# Side-chain choices in a minibinder against a minor tail protein

The starting design is a 74-residue minibinder that rests its first and third helices against a largely helical face of its target, a minor tail protein or possibly one domain of it.

Target: MSLRSEDIPLIKQLEDVLVGELDRQYLDGEIESDSTGSAHFDAVDGEITGKPDWFKAVRAVVEALWEEEGR

Starting design: DEEELSEKKEEKLERILEVIEQKFRAFFKNQNQHHDHHDDYEDDDDFRRLRRHYFSRRGLLYLVLDAYREVRQQ

Co-folded model of the target and the binder:
Amino acid sequence: MSLRSEDIPLIKQLEDVLVGELDRQYLDGEIESDSTGSAHFDAVDGEITGKPDWFKAVRAVVEALWEEEGR
Amino acid sequence: DEEELSEKKEEKLERILEVIEQKFRAFFKNQNQHHDHHDDYEDDDDFRRLRRHYFSRRGLLYLVLDAYREVRQQ
Repeated sequence: MSLRSEDIPLIKQLEDVLVGELDRQYLDGEIESDSTGSAHFDAVDGEITGKPDWFKAVRAVVEALWEEEGR
Repeated sequence: DEEELSEKKEEKLERILEVIEQKFRAFFKNQNQHHDHHDDYEDDDDFRRLRRHYFSRRGLLYLVLDAYREVRQQ
């Protein structure tokens, strides 16, 4: 049986990393407006509008994964 | 040699990011690669749900974790 129950704590930890980076981009004004003029991030609901830097966000998560492994 | 070790870590990170980009791009491309492009007239709602799924924190995190493990296995 290959359920991913053991991944749940890790996913929650990575979720905090992702939300933190998107919140940082929002607060720093790095999220560009979309065609409707919207650029917003709500850390509670995870709702985002605009054009965040998704590669920076993913990079932050990958770096957290790498540090968690301790290599 | 500390500089050499740091360069190996950066190379591994770049490979992981490239795999993640390819998975994200392939998923997007698969949605657009119907035989006629007009296969589904109501594709707009499914496309929005798909984008929300990948932009939801859990969907994106599963993609990242999957790519990370793929690169780690070599």

Binder helix 1 lays Leu13, Ile16, Leu17 and Ile20 along the target helix bearing Val58 and Val62. Helix 3 adds a nonpolar middle of Leu60, Leu61, Val64 and Leu65, flanked by arginines that pair with target Asp7, Glu15 and Glu69. However plausible they look, all structures and binding effects here are computed, not measured.

Replacements always name binder residues. Each design is built from and compared with the reference, the best design so far.

1. Does Lys9Leu + Arg58Lys + Leu65His bind more tightly than the starting design? No, far less tightly, by prediction. The old residues touch target Trp66, Glu15 and Leu10, among others, but the variant cannot be placed reliably. Burying polar histidine among the target's leucines is one plausible cost.

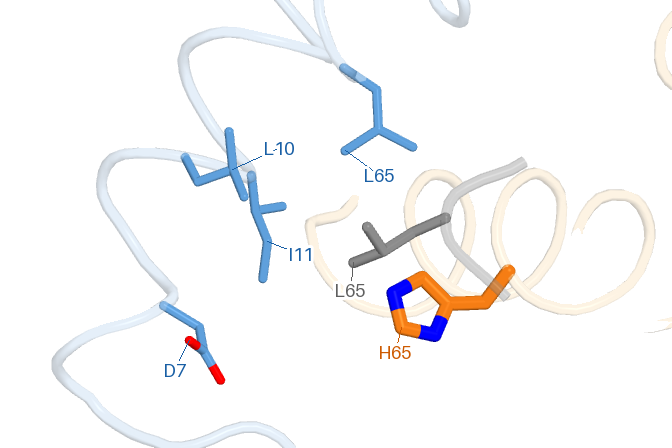
Leu65His beside target Leu10, Ile11 and Leu65, with the old side chain gray, the new one orange and target residues blue. Here and below, any dashes link polar atoms that lie close in one sampled model; some don't hold up in repeat predictions, and the text doesn't count them.

2. Any binding penalty from Glu21Lys + Tyr41Ala + Asp66Glu? None is predicted, and no bonus either. Binder position 21 leaves target Phe55, loop position 41 stays out of contact, and the new Glu66 only grazes target Met1. These positions seem peripheral.

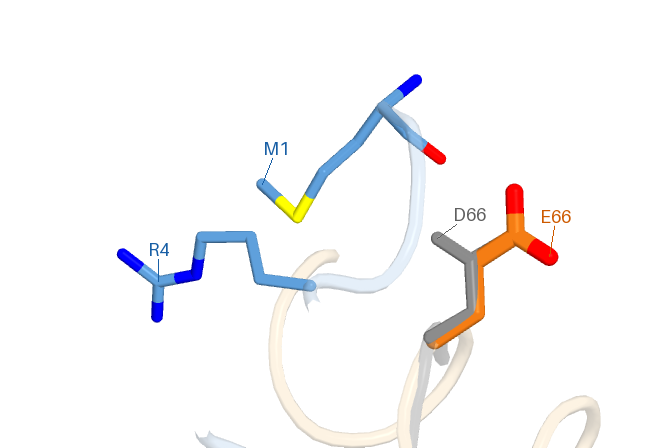
Asp66Glu near target Met1 and Arg4.

3. Compare Ile16Leu + Glu21Ile + Leu61Phe with the reference: which binds more tightly? The reference is predicted to. Its Leu61 nestles among target Ile11, Leu14, Glu15, Leu18 and Val61, where a rigid ring may not fit. Without a dependable structure for the variant, that remains a guess.

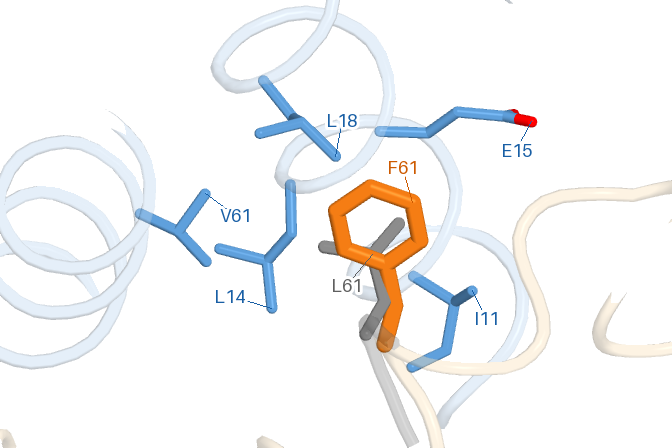
Leu61Phe among target Ile11, Leu14, Leu18 and Val61.

4. Does Phe55Ser + Leu61Met + Arg69Leu tighten binding? No, the computed binding is weaker. The new contacts are uncertain, but serine cannot reproduce the binder loop's aromatic packing against target Trp54, nor leucine the salt bridge to target Asp7. Methionine's share is unknown.

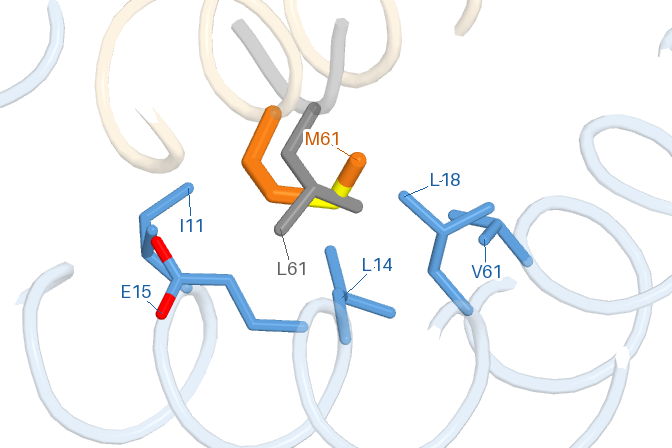
Leu61Met with target Leu14, Glu15 and Leu18.

5. Any penalty from Glu21Ile + Leu60Tyr + Tyr68Ile? Yes, a large predicted one. No convincing complex emerges. Binder Tyr68 normally leans on target Leu65 and hydrogen-bonds to target Glu69, a bond isoleucine cannot make. Tyrosine at binder position 60 may also bury a hydroxyl near target Trp54.

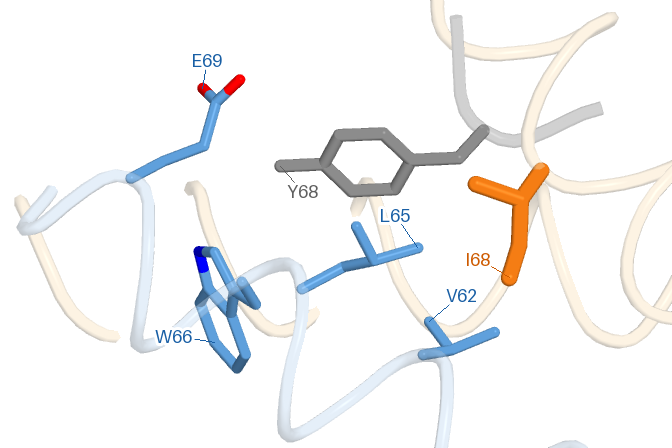
Tyr68Ile, overlaid on the earlier design's pose, with target Leu65, Trp66 and Glu69.

6. Which binds more tightly, Leu60Phe + Leu61Ala + Arg72Ala or the reference? The variant does, as modelled. Where binder Leu60 reaches only target Trp54, phenylalanine also meets target Leu18, Ala57 and Val58. Next door, alanine keeps only target Leu14, and salt bridges to target Glu15 and Glu69 disappear. The ring's broader packing may outweigh these losses, perhaps helped by its smaller neighbor. This design becomes the reference.

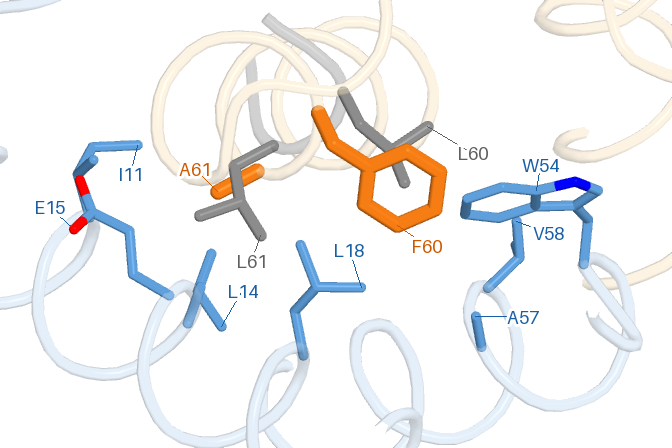
Leu60Phe + Leu61Ala with target Leu14, Leu18, Trp54 and Val58.

7. Does Asn32Gly + Arg51Ile + Val64Leu bind more tightly than this new reference? No, it is expected to bind less tightly. Binder Ile51 gains target Trp54 and binder Leu64 adds target Val58, yet binder Ile20, Arg57 and Phe60 lose packing. Leucine may wedge the helices apart, or glycine may loosen helix 1 away from the interface.

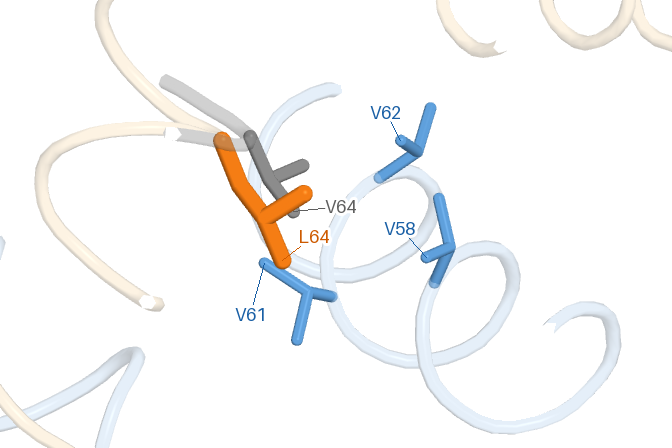
Val64Leu facing target Val58, Val61 and Val62.

8. Is there a cost to Leu13Val + Leu17Tyr + Arg52Ser? None is computed, nor any gain. Both helix 1 positions keep their partners, with valine adding target Phe55. In helix 2, serine replaces an unengaged arginine and hydrogen-bonds to the backbone of target Ile48. Why the added contacts bring no benefit is unclear.

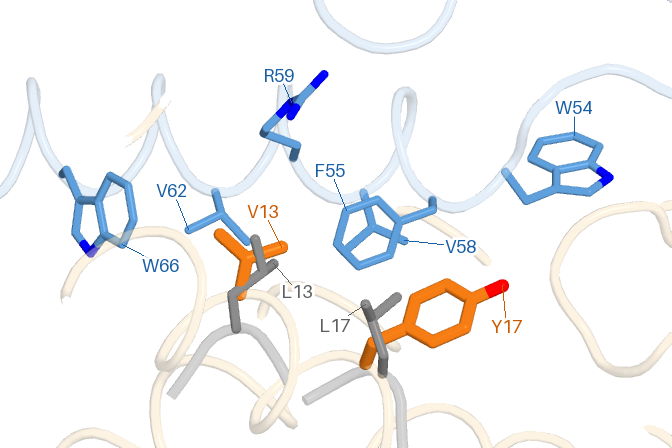
Leu13Val + Leu17Tyr along target Phe55, Val58, Arg59 and Val62.

9. Set Lys9Tyr + Leu13Ala + Arg58Tyr beside the reference: which holds tighter? The reference, by a wide predicted margin. Its Leu13 spans target Arg59, Val62 and Trp66, probably beyond alanine's reach, and tyrosine cannot keep the salt bridge to target Glu15. The variant's own placement is unresolved.

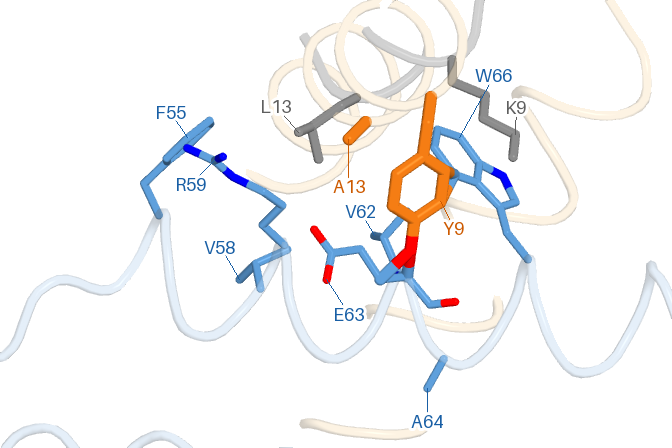
Lys9Tyr + Leu13Ala near target Arg59, Val62 and Trp66.

10. Does Glu10Leu + Leu13Glu + Ala61Ser bind more tightly? No, less tightly in the model. The binder shifts, and its salt bridge to target Arg59 passes from position 10 to 13, close to the like charge of target Glu63. Binder Ser61 hydrogen-bonds to the backbone of target Glu15, apparently too little to offset repulsion and lost nonpolar packing.

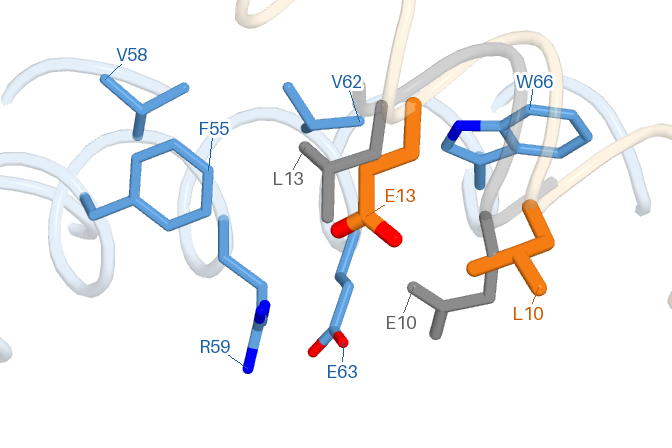
Glu10Leu + Leu13Glu near target Arg59, Val62 and Glu63.

11. Any penalty from Glu10Tyr + Arg58Glu + Ala61Lys? Yes, a heavy one is predicted. The charges that pair with target Arg59 and Glu15 are removed and reversed, respectively, while lysine replaces a methyl group resting on target Leu14. Any of these could explain why no settled complex appears.

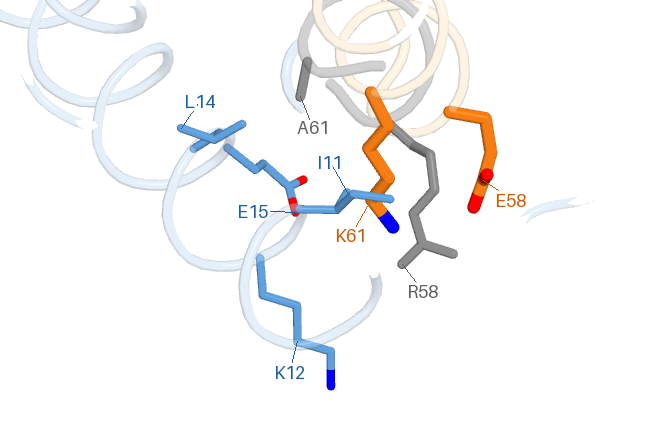
Arg58Glu + Ala61Lys with target Ile11, Lys12, Leu14 and Glu15.

12. Compare Ile16Tyr + Arg51Lys + Val64Tyr with the reference: which binds more tightly? Prediction strongly favors the reference. There, binder Ile16 and Val64 meet target Val62 and Val61, while binder Arg51 only skims the surface. The tyrosines probably overfill the contact, though their arrangement is uncertain.

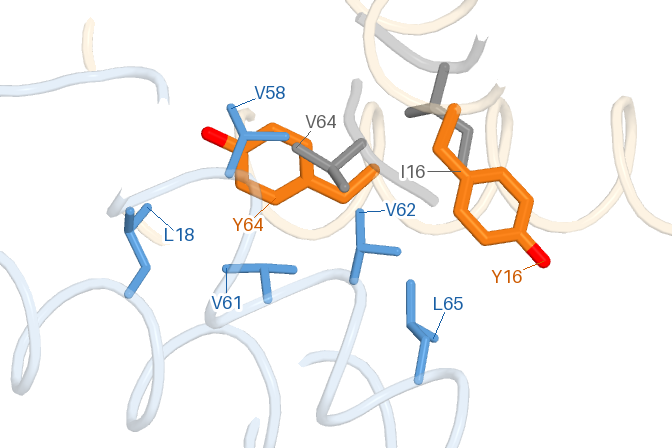
Ile16Tyr + Val64Tyr facing target Val58, Val61 and Val62.

13. Does Ile16Tyr + Val64Phe + Tyr68Phe bind more tightly? No, its modelled binding is far weaker. It has no trustworthy bound structure, but rings again replace compact residues facing the target's valines, suggesting crowding. Binder position 68 also loses the hydroxyl that bonds to target Glu69.

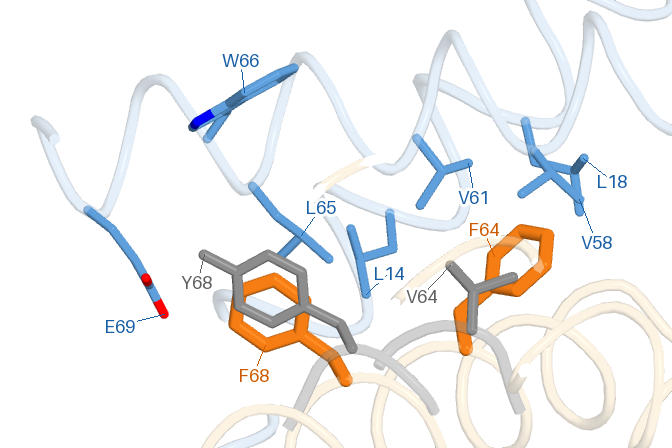
Val64Phe + Tyr68Phe with target Val61, Leu65, Trp66 and Glu69.

14. Any penalty from Leu13Ile + Arg48Val + Arg69Ala? Yes, one is predicted. Binder position 13 trades target Val62 for Phe55, and position 48 has no lasting contact either way. Alanine drops the salt bridge to target Asp7, which may add to a poorer fit from isoleucine.

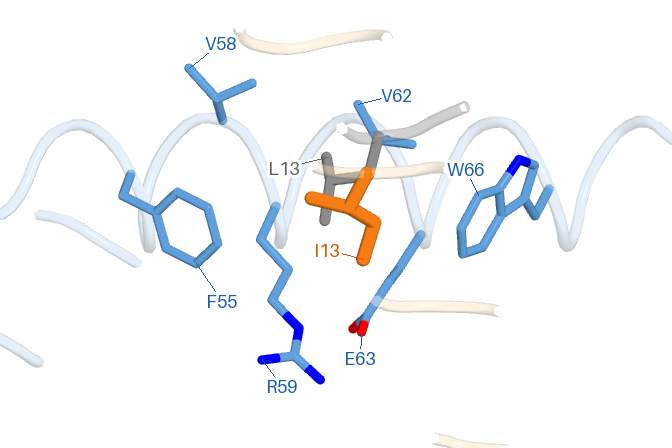
Leu13Ile beside target Phe55, Arg59, Val62 and Trp66.

15. Which binds more tightly, Leu17Ser + Phe27Val + Arg58Ala or the reference? Neither; their predictions look equivalent. Helix 1 gives up some packing on target Val58 and Trp54, and binder position 58 swaps its salt bridge to target Glu15 for a backbone hydrogen bond. That bridge seems dispensable, so its loss alone is unlikely to explain designs 9 and 11.

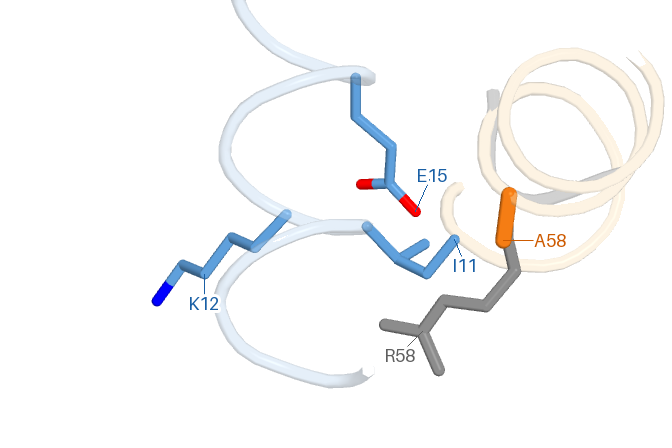
Arg58Ala near target Ile11, Lys12 and Glu15.

16. Does Phe60Lys + Tyr62Phe + Tyr68Met tighten binding? No, it is predicted to weaken it greatly. Lysine would bring charge into the nonpolar patch around target Leu18 and Trp54, and methionine cannot replace tyrosine's hydrogen bond to target Glu69. With the complex poorly defined, the fate of binder position 62's contact with target Met1 is unknown.

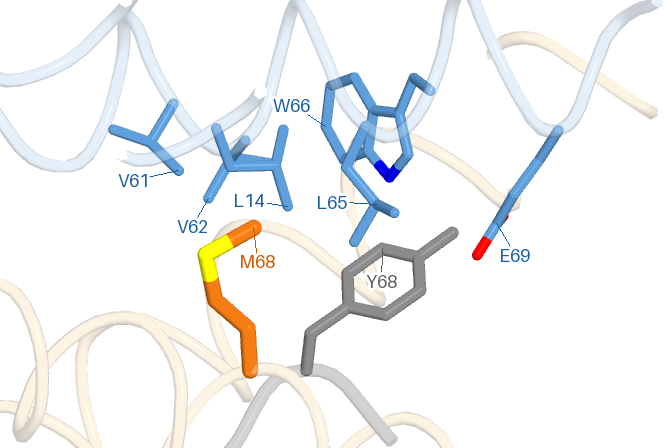
Tyr68Met with target Val62, Leu65, Trp66 and Glu69.

17. Any penalty from Leu17Tyr + Asp43Phe + Arg57Met? None; it is a predicted bonus. Methionine gives up arginine's contact with target Glu15 and hydrogen bond to the target Val44 backbone, but keeps target Leu18 and Val19 and adds Leu22 and Gly46. Binder Tyr17 retains leucine's partners, and loop position 43 remains out of contact. The nonpolar fit of methionine is the likeliest contributor, though it is never tested alone. All three replacements are kept.

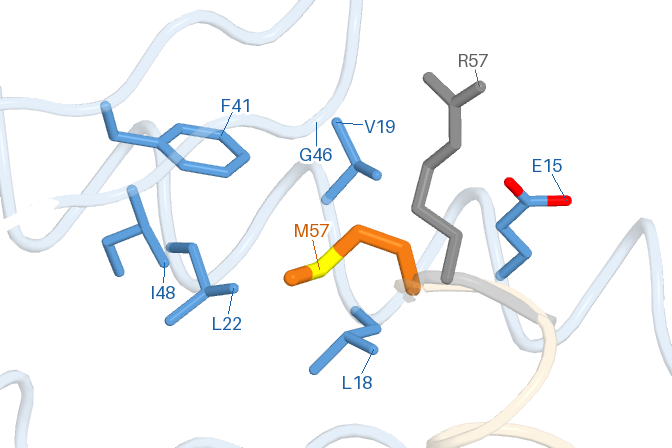
Arg57Met among target Leu18, Val19, Leu22 and Gly46.

Design 17 is the best overall, carrying Leu17Tyr + Asp43Phe + Arg57Met + Leu60Phe + Leu61Ala + Arg72Ala. Its predicted binding is far better than the starting design's, with moderate confidence in the modelled interface.

Final design: DEEELSEKKEEKLERIYEVIEQKFRAFFKNQNQHHDHHDDYEFDDDFRRLRRHYFSMRGFAYLVLDAYREVAQQ

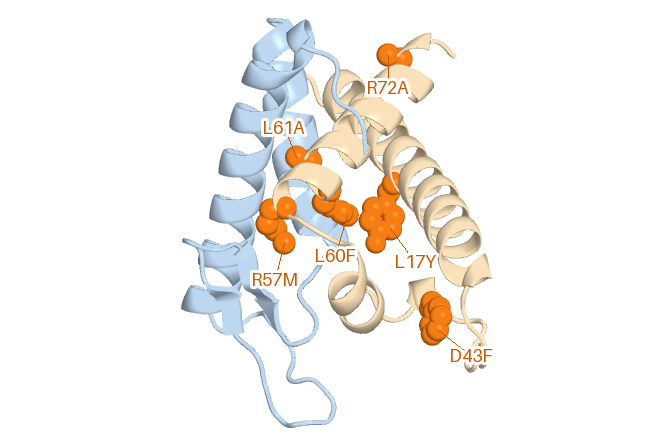
The final complex, with the target pale blue, the binder pale orange and side chains that differ from the start as orange spheres.

What, then, does this target want? Since replacements come in groups, each preference is an inference. The predictions favor a closely fitted, nonpolar face on binder helix 3: methionine at 57 toward target Val19 and Leu22, phenylalanine at 60 between target Leu18 and Trp54, small alanine at 61, compact valine at 64 and leucine at 65. Tyrosine at 68 supplies both packing and a hydrogen bond to target Glu69. On helix 1, they favor medium aliphatic residues at 13 and 16 against target Val62, while 17 is tolerant. At the rim, binder Glu10 and Arg69 appear worth keeping opposite target Arg59 and Asp7.

The predictions disfavor designs with extra bulk at binder positions 16, 61 or 64, polar or charged groups at 13, 60, 61 or 65, or any tested substitute for Tyr68.